# Editing a minibinder against a Bacteroidota phosphohistidine phosphatase

The target is a phosphohistidine phosphatase from Bacteroidota, or possibly one domain of it.

Target sequence: MPNLFIMRHGEAANHYEDFNRPLTIKGSIDVGRIGEELLQFDLNKTLIISSTSVRTRETTSILLEKLQAYEITVFFEDKGYLATAEVWFKYLEGINVKEFNTCIIVGHNPGISQLVKNITGETIYMTPATCVKVNLLINEWNEIFAGVGNVNQVCTP

Starting binder: MSAEDRLVDDLYALVRRYLTSDDLDALAAEAREKAEAAGFDPDSVRLYSPGGFSQIAPLSSDPGTRRFIFRMRRGKETLVLLFELDLGPDRN

Predicted complex (target, then binder):
């Protein structure tokens, strides 16, 4: 059964271009703590899907550093920037479960909070760096649609 | 700045520069230098673009995008980084 983690990027600093807003020092520390918490799970054959903005690239890089012991593949997708839940569903349903049994989404509100709500029916307030572990009641990623999961754990920094 | 953060940023900047280029040999050569600086084996670096590496995930690409896939090794660790970038000029 596939495992899904939906994560909001860490706290970001101001910048005159939103795409280029970097993480704050606190944001980086928080993401590091989340990366350490993720070590309690078996993350082999994990795909990370991230947007290409500075804050999501930095969030993903910190995760990669913390999770070096695992086999991880990363997709950086321009279409993930400020993406709606529908965009994320499209990426998720395209994953081959034999290649990746676990996926971590690194994205932006409100789209990722809406994605959690669409999949689980629960509204989770996702502060920066919040990571929601979702149990999916499916065997293949292409079976993913609204209402096929439940919230297993909410990891906050 | 971690080695992973530098590598991700360097590869992102590289694929932006090569977004509309057919000179993948030059891109691969620069990517090998960045990978080596981050501690990866430069001889292990493989670049696939376009349409090259379907075994990672059968994700359909969106129209008006281009994919660059880097596979590289550091000891027993294998890192795969895919960038799927819009071909349009709008970056904000």
């Amino acid at each position: 059964m596939p495992n899904l983690f939906i994560m909001r990027h860490g706290e970001a600093a101001n910048h005159y271009e939103d795409f280029n807003r970097p993480l704050t020092i606190k944001g980086s520390i928080d993401v590091g703590r989340i990366g350490e918490e993720l070590l309690q799970f078996d993350l082999n054959k994990t795909l990370i899907i991230s947007s290409t903005s500075v804050r999501t690239r930095e969030t993903t890089s910190i995760l990669l550093e913390k999770l070096q012991a695992y086999e991880i593949t990363v997709f950086f997708e321009d279409k993930g920037y400020l993406a709606t839940a529908e965009v994320w569903f499209k990426y998720l349903e395209g994953i081959n479960v034999k290649e990746f049994n676990t996926c971590i989404i690194v994205g932006h509100n409100p789209g990722i909070s809406q994605l959690v709500k669409n999949i689980t029916g629960e509204t989770i307030y996702m502060t920066p760096a919040t990571c929601v572990k979702v149990n999916l009641l499916i065997n293949e990623w292409n079976e993913i649609f609204a209402g096929v999961g439940n919230v297993n754990q909410v990891c906050t920094p | 700045m971690s080695a992973e953060d530098r590598l991700v940023d360097d590869l992102y900047a590289l694929v932006r520069r090569y977004l509309t280029s057919d000179d993948l040999d030059a891109l691969a050569a620069e990517a090998r230098e960045k990978a080596e600086a981050a501690g990866f084996d430069p001889d292990s670096v493989r670049l696939y673009s376009p349409g090259g590496f379907s075994q990672i995930a059968p994700l359909s690409s969106d129209p008006g995008t281009r994919r660059f896939i880097f596979r590289m090794r550091r000891g027993k660790e294998t890192l795969v980084l895919l960038f799927e970038l819009d071909l349009g000029p709008d970056r904000n």

All structures and outcomes here are computed predictions, untested by experiment.

## Trial 1: binder position 86

Proline in place of Asp86 presumably makes the binder far inferior to the parent, the best design so far, which here is the starting one. The aspartate, in the binder's third strand, forms a salt bridge with target Lys79 and a backbone hydrogen bond to target Asp78. Proline has neither a charge nor a backbone NH, which may explain why no reliable complex emerges. The edit is dropped.

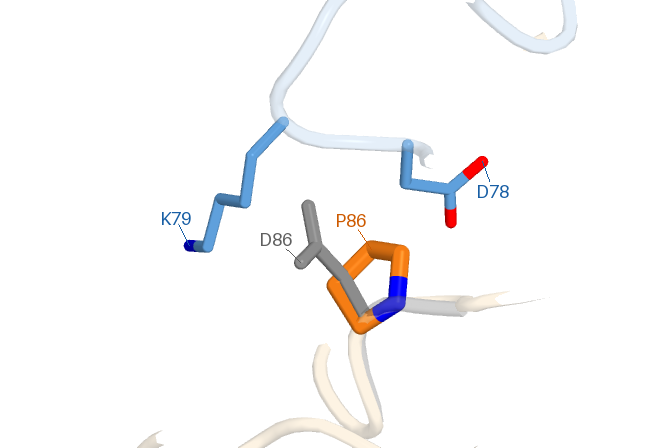
Proline in place of Asp86, overlaid on the parent's pose near target Asp78 and Lys79, with the old side chain gray, the new one orange and target residues blue. Each close-up shows one of several predicted models, with close polar atoms joined by dashes; the text counts only contacts that most of the models share.

## Trial 2: binder position 84

The binder bearing aspartate in place of Glu84 is predicted to stick far worse than the parent. Glu84, in the third strand, hydrogen-bonds backbone to backbone with target Phe76 and Asp78 and rests against the like-charged target Glu77. The variant has no dependable pose, perhaps because aspartate keeps the repulsive charge while being shorter and less suited to a strand. Glu84 stays.

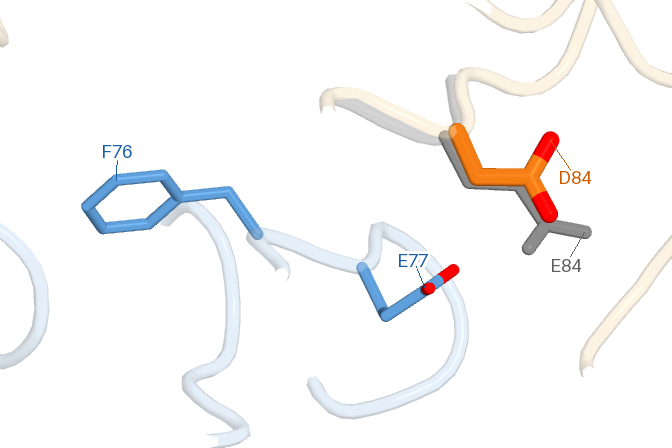
Aspartate in place of Glu84, with target Phe76 and Glu77.

## Trial 3: binder position 85

Threonine in place of Leu85 leaves a large predicted advantage with the parent, which is retained. The leucine, also in the third strand, lies against target Asp78, whereas threonine only grazes it. Binder Tyr12 gains a hydrogen bond to that aspartate, but binder Asp86 loses its packing against target Lys79. Leucine's size and shape seem to matter.

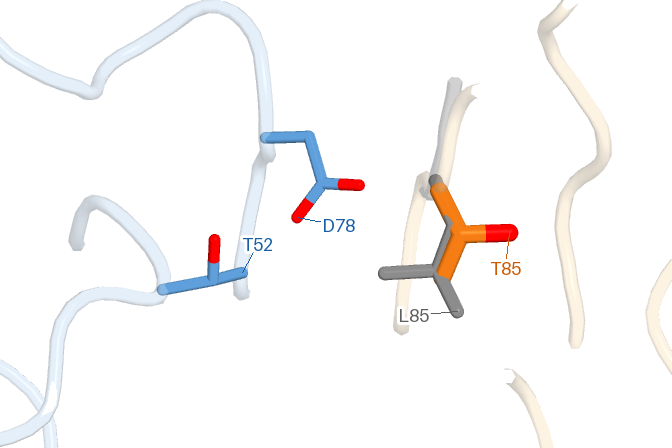
Threonine in place of Leu85, with target Thr52 and Asp78.

## Trial 4: binder position 85

Given aspartate in place of Leu85, the model expects greatly diminished binding. Leucine's contact with target Asp78 gives way to no credible docking at all. Losing the nonpolar side chain is a likely cause, possibly aggravated by setting one carboxylate beside another. The edit is discarded.

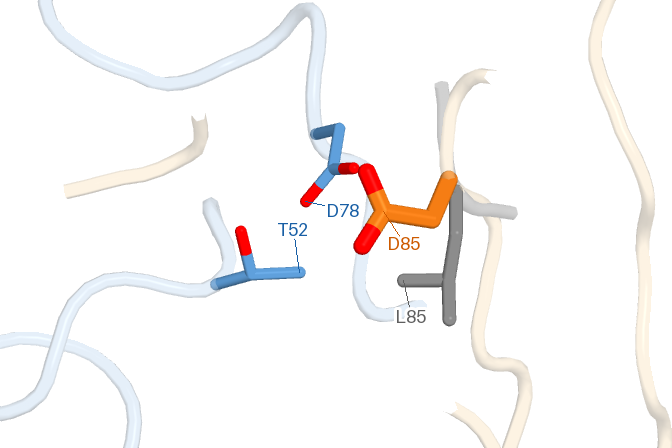
Aspartate in place of Leu85, overlaid on the parent's pose near target Thr52 and Asp78.

## Trial 5: binder position 4

Introducing methionine in place of Glu4 raises the predicted affinity. In the binder's first helix, the glutamate touches target Glu65 and hydrogen-bonds to target Gln68. Methionine gives up that bond but lies along Ser61, Leu64 and Glu65 of a target helix, with a backbone hydrogen bond to Glu65. Binder Thr78 also comes to touch target Glu71. A flexible, nonpolar side chain probably suits this partly greasy surface better than an acid. This variant becomes the parent.

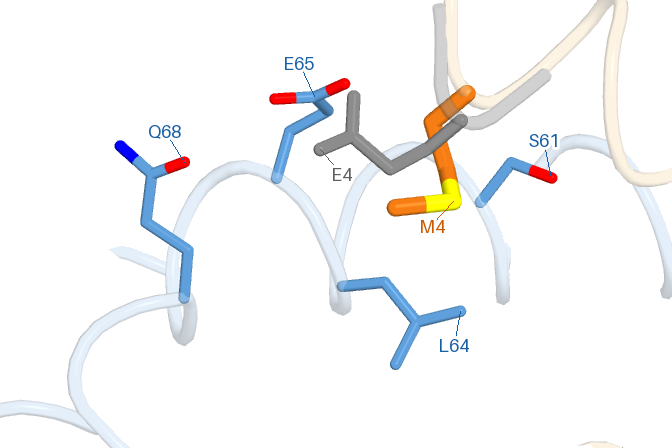
Methionine in place of Glu4, with target Ser61, Leu64, Glu65 and Gln68.

## Trial 6: binder position 12

The predicted outcome of aspartate in place of Tyr12 is a large loss in target engagement. The tyrosine extends from the first helix to target Phe19, Thr52 and Arg57. With aspartate the complex is uncertain, suggesting that a small acid cannot replace the ring's broad surface, even with an arginine nearby. Tyr12 is kept.

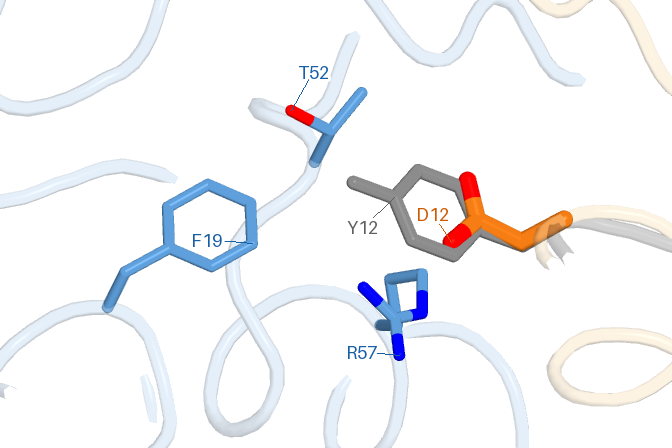
Aspartate in place of Tyr12, overlaid on the parent's pose near target Phe19, Thr52 and Arg57.

## Trial 7: binder position 3

Methionine in place of Ala3 presumably leaves binding on par with the parent's. Either side chain, at the start of the first helix, merely brushes target Glu65, so the extra length seems to find little use. A new contact between binder Ile56 and target Phe75 brings no evident benefit, and the edit is not adopted.

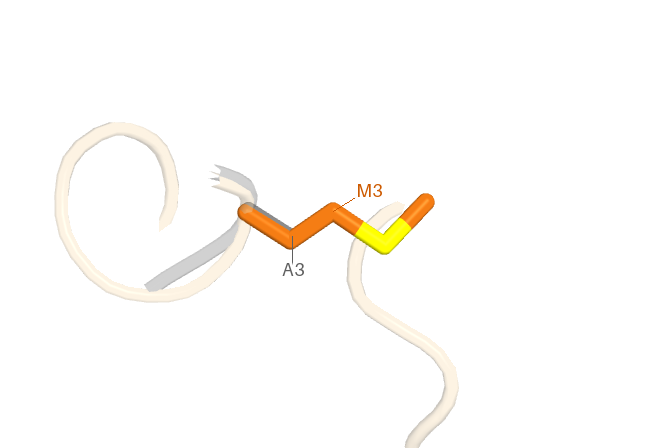
Methionine in place of Ala3, with no target residue near enough to draw.

## Trial 8: binder position 77

The binder bearing glutamine in place of Glu77 is expected to stick worse than the parent. This third-strand glutamate rests on target Gln68. Glutamine instead contacts target Leu64 and hydrogen-bonds to the backbone of target Leu64 and Leu67, and the binder shifts. New polar contacts form, including a salt bridge from binder Asp5 to target Arg57, but binder Met4, Asp5 and Tyr12 lose their packing against target Glu65, Ser61 and Phe19, respectively. These losses may outweigh the gains. The parent stands.

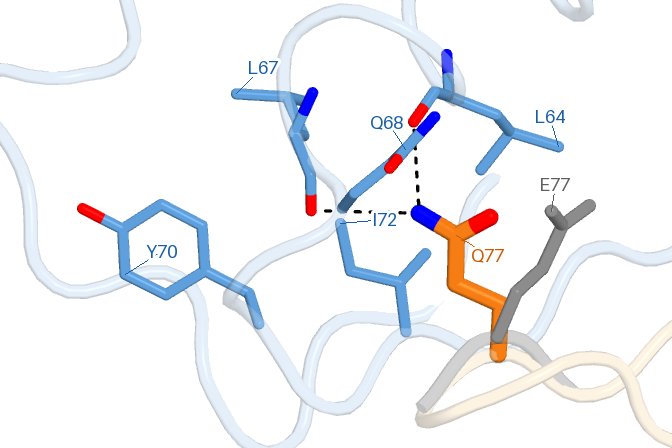
Glutamine in place of Glu77, with the parent overlaid on the new pose near target Leu64, Leu67, Gln68, Tyr70 and Ile72.

## Trial 9: binder position 85

Comparing arginine in place of Leu85 with the parent, predicted binding strongly favors the parent. Arginine preserves the contact with target Asp78 and adds a salt bridge, but binder Arg16 loses its own bridge to that residue. The charge pair thus seems merely relocated, at the cost of leucine's fit. The edit is rejected.

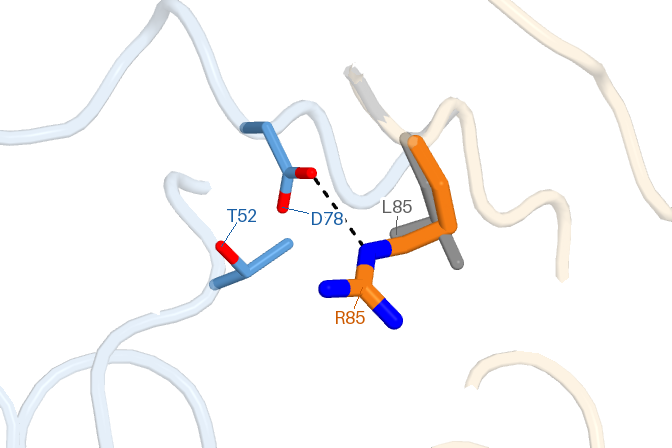
Arginine in place of Leu85, with target Thr52 and Asp78.

## Trial 10: binder position 84

Given tyrosine in place of Glu84, binding is expected to fall sharply. Tyrosine maintains the backbone pairing, removes the repulsion with target Glu77 and reaches target Phe75, while binder Arg74 gains a hydrogen bond to target Gln68. These contacts do not explain the loss. Glu84 remains.

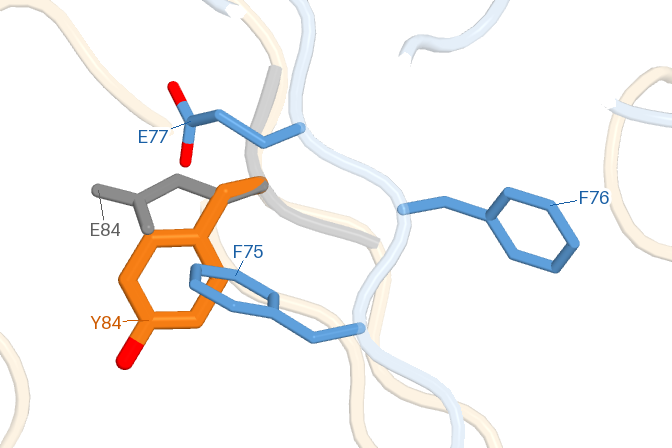
Tyrosine in place of Glu84, with target Phe75, Phe76 and Glu77.

## Trial 11: binder position 84

Introducing glutamine in place of Glu84 increases the modelled affinity. The backbone pairing holds, the side chain touches target Phe75, and a hydrogen bond to target Glu77 replaces the like-charge encounter. Since tyrosine also removes the charge and aspartate alters only the length, the benefit probably comes from a neutral hydrogen-bond donor of glutamate's size. The new parent carries Met4 and Gln84.

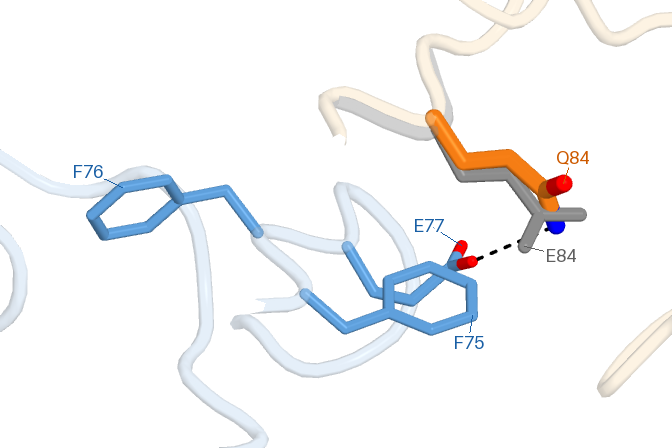
Glutamine in place of Glu84, with target Phe75, Phe76 and Glu77.

## Trial 12: binder position 60

Proline in place of Ser60 yields essentially no change in predicted engagement. Neither residue makes lasting contact with the target from this loop, which apparently tolerates the stiffer backbone. Ser60 stays.

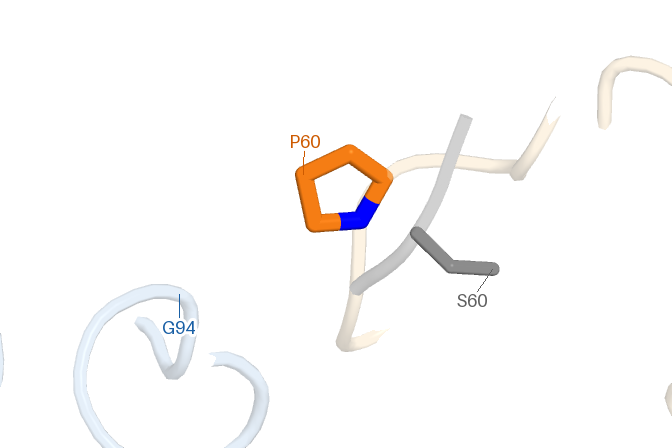
Proline in place of Ser60, with the parent overlaid on the new pose near target Gly94.

## Trial 13: binder position 83

As a binding partner, the variant with tyrosine in place of Phe83 is presumably the parent's equal. Both rings reach from the third strand to target Phe76, so the added hydroxyl appears to contribute little. The parent is unchanged.

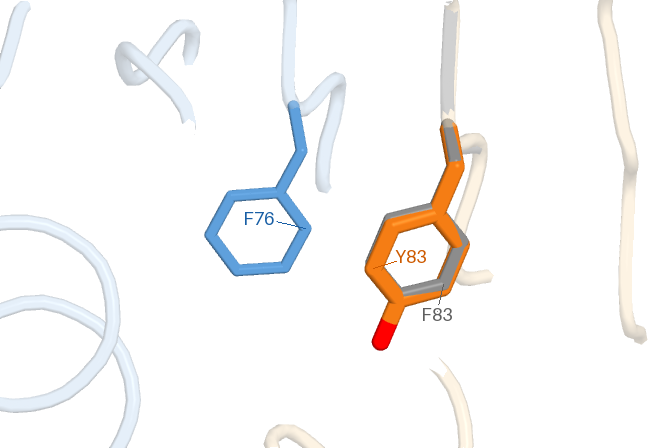
Tyrosine in place of Phe83, with target Phe76.

## Trial 14: binder position 85

The binder bearing tyrosine in place of Leu85 is predicted to hold the target far more weakly than the parent. Tyrosine still meets target Asp78, but that residue loses its salt bridge with binder Arg16 and its backbone hydrogen bond with binder Asp86. Asp86 gains packing against target Lys79 and escapes repulsion from target Glu77, apparently without compensating. Smaller, larger and charged replacements all fare badly, suggesting that leucine's particular shape supports the contacts around it. Leu85 is retained.

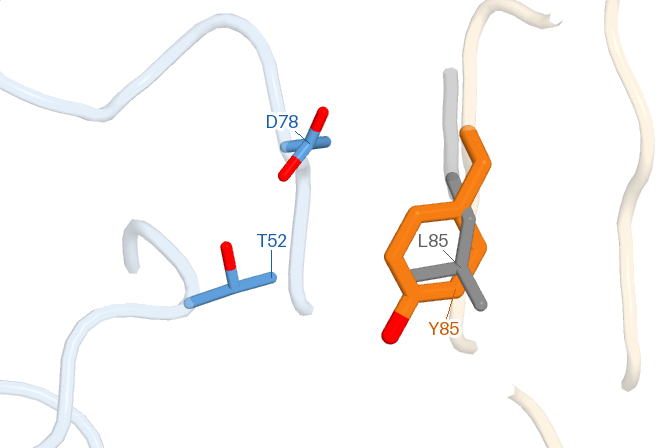
Tyrosine in place of Leu85, with target Thr52 and Asp78.

## Trial 15: binder position 77

Leucine in place of Glu77 roughly ties with the parent in predicted binding. The side chain leaves target Gln68 for the nonpolar target Leu64 and Val74, and the binder moves. Binder Met4 trades target Glu65 for Phe76, and binder Tyr12 gains hydrogen bonds to target Thr52 and Asp78. Meanwhile binder Ser2 and Asp5 lose contacts with target Glu65 and Ser61. Gains and losses seem to cancel, and the edit is set aside.

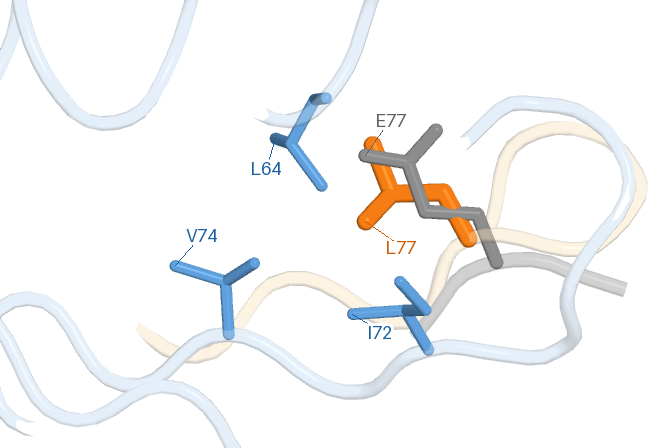
Leucine in place of Glu77, with the parent overlaid on the new pose near target Leu64, Ile72 and Val74.

## Trial 16: binder position 82

Given asparagine in place of Leu82, the model anticipates much weaker binding. Leu82, midway along the third strand, pairs its backbone with target Val74 and Phe76 and covers target Phe75. The variant finds no convincing placement, plausibly because asparagine is polar and a poor strand former. The edit is dropped.

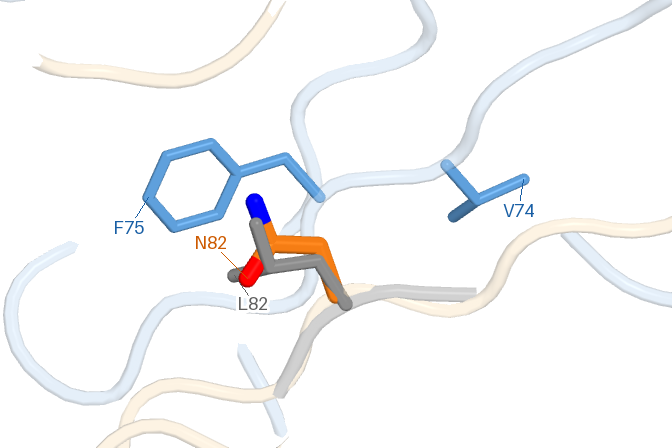
Asparagine in place of Leu82, overlaid on the parent's pose near target Val74 and Phe75.

## Trial 17: binder position 77

Introducing lysine in place of Glu77 raises the computed affinity. Where glutamate rests on target Gln68, lysine lies against target Ala69 and Glu71 and hydrogen-bonds to the Ala69 backbone. Binder Thr78 adds a backbone hydrogen bond to target Glu71. Unlike glutamine and leucine, lysine seems to secure this end of the strand without displacing the binder, and its charge may suit the nearby acid. It is carried forward.

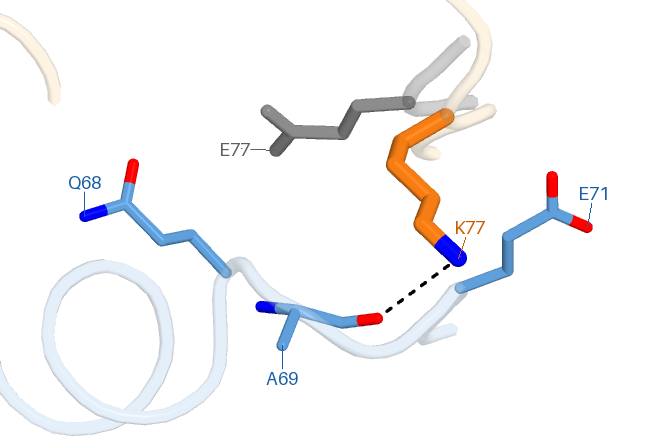
Lysine in place of Glu77, with target Gln68, Ala69 and Glu71.

## Trial 18: binder position 91

Phenylalanine in place of Arg91 has no clear effect on predicted engagement. This terminal-loop arginine forms a salt bridge with target Asp78 in the starting design, but has no persistent partner in the parent, and the ring finds none either. Binder Ile56 loses contact with target Thr73 and Phe100 at no apparent cost. The edit is not kept.

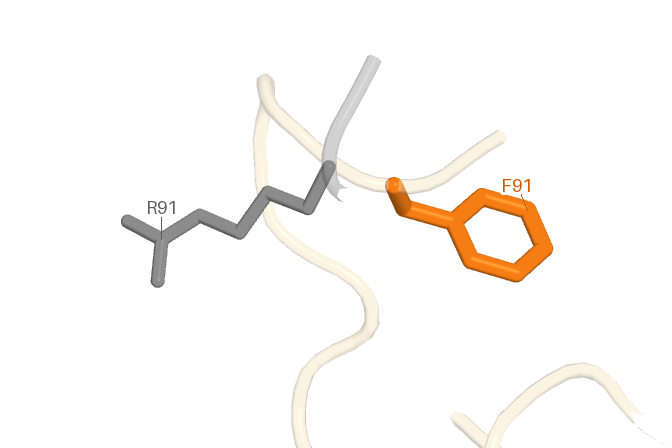
Phenylalanine in place of Arg91, with no target residue near enough to draw.

## The final design and what the predictions favor

The best design combines methionine in place of Glu4, lysine in place of Glu77 and glutamine in place of Glu84. It has a confidently modelled interface and is predicted to bind far better than the starting design.

Final binder: MSAMDRLVDDLYALVRRYLTSDDLDALAAEAREKAEAAGFDPDSVRLYSPGGFSQIAPLSSDPGTRRFIFRMRRGKKTLVLLFQLDLGPDRN

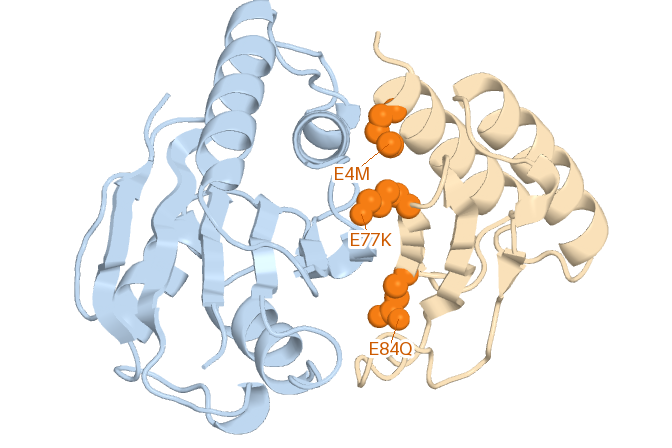
The final complex, with the target pale blue, the binder pale orange and side chains that differ from the start as orange spheres.

The predictions favor a binder strand paired with the target's backbone from Ile72 to Asp78. Along the binder strand, they prefer lysine at 77, leucine at 82, either phenylalanine or tyrosine at 83, glutamine at 84 and leucine at 85. Binder Asp86 completes the pairing and forms a salt bridge with target Lys79.

In the binder's first helix, they favor nonpolar methionine at 4 against target Ser61 and Leu64, and tyrosine at 12 against target Phe19, Thr52 and Arg57. Untested contacts include salt bridges from binder Asp9 and Arg16 to target Arg57 and Asp78, and binder Leu59 against target Phe75, Tyr91 and Gly94.

The predictions disfavor proline at binder position 86, short polar residues at 12 and 82, aspartate or tyrosine at 84, glutamine at 77 and every tested replacement of Leu85. The edits at peripheral binder positions 3, 60 and 91 make little predicted difference.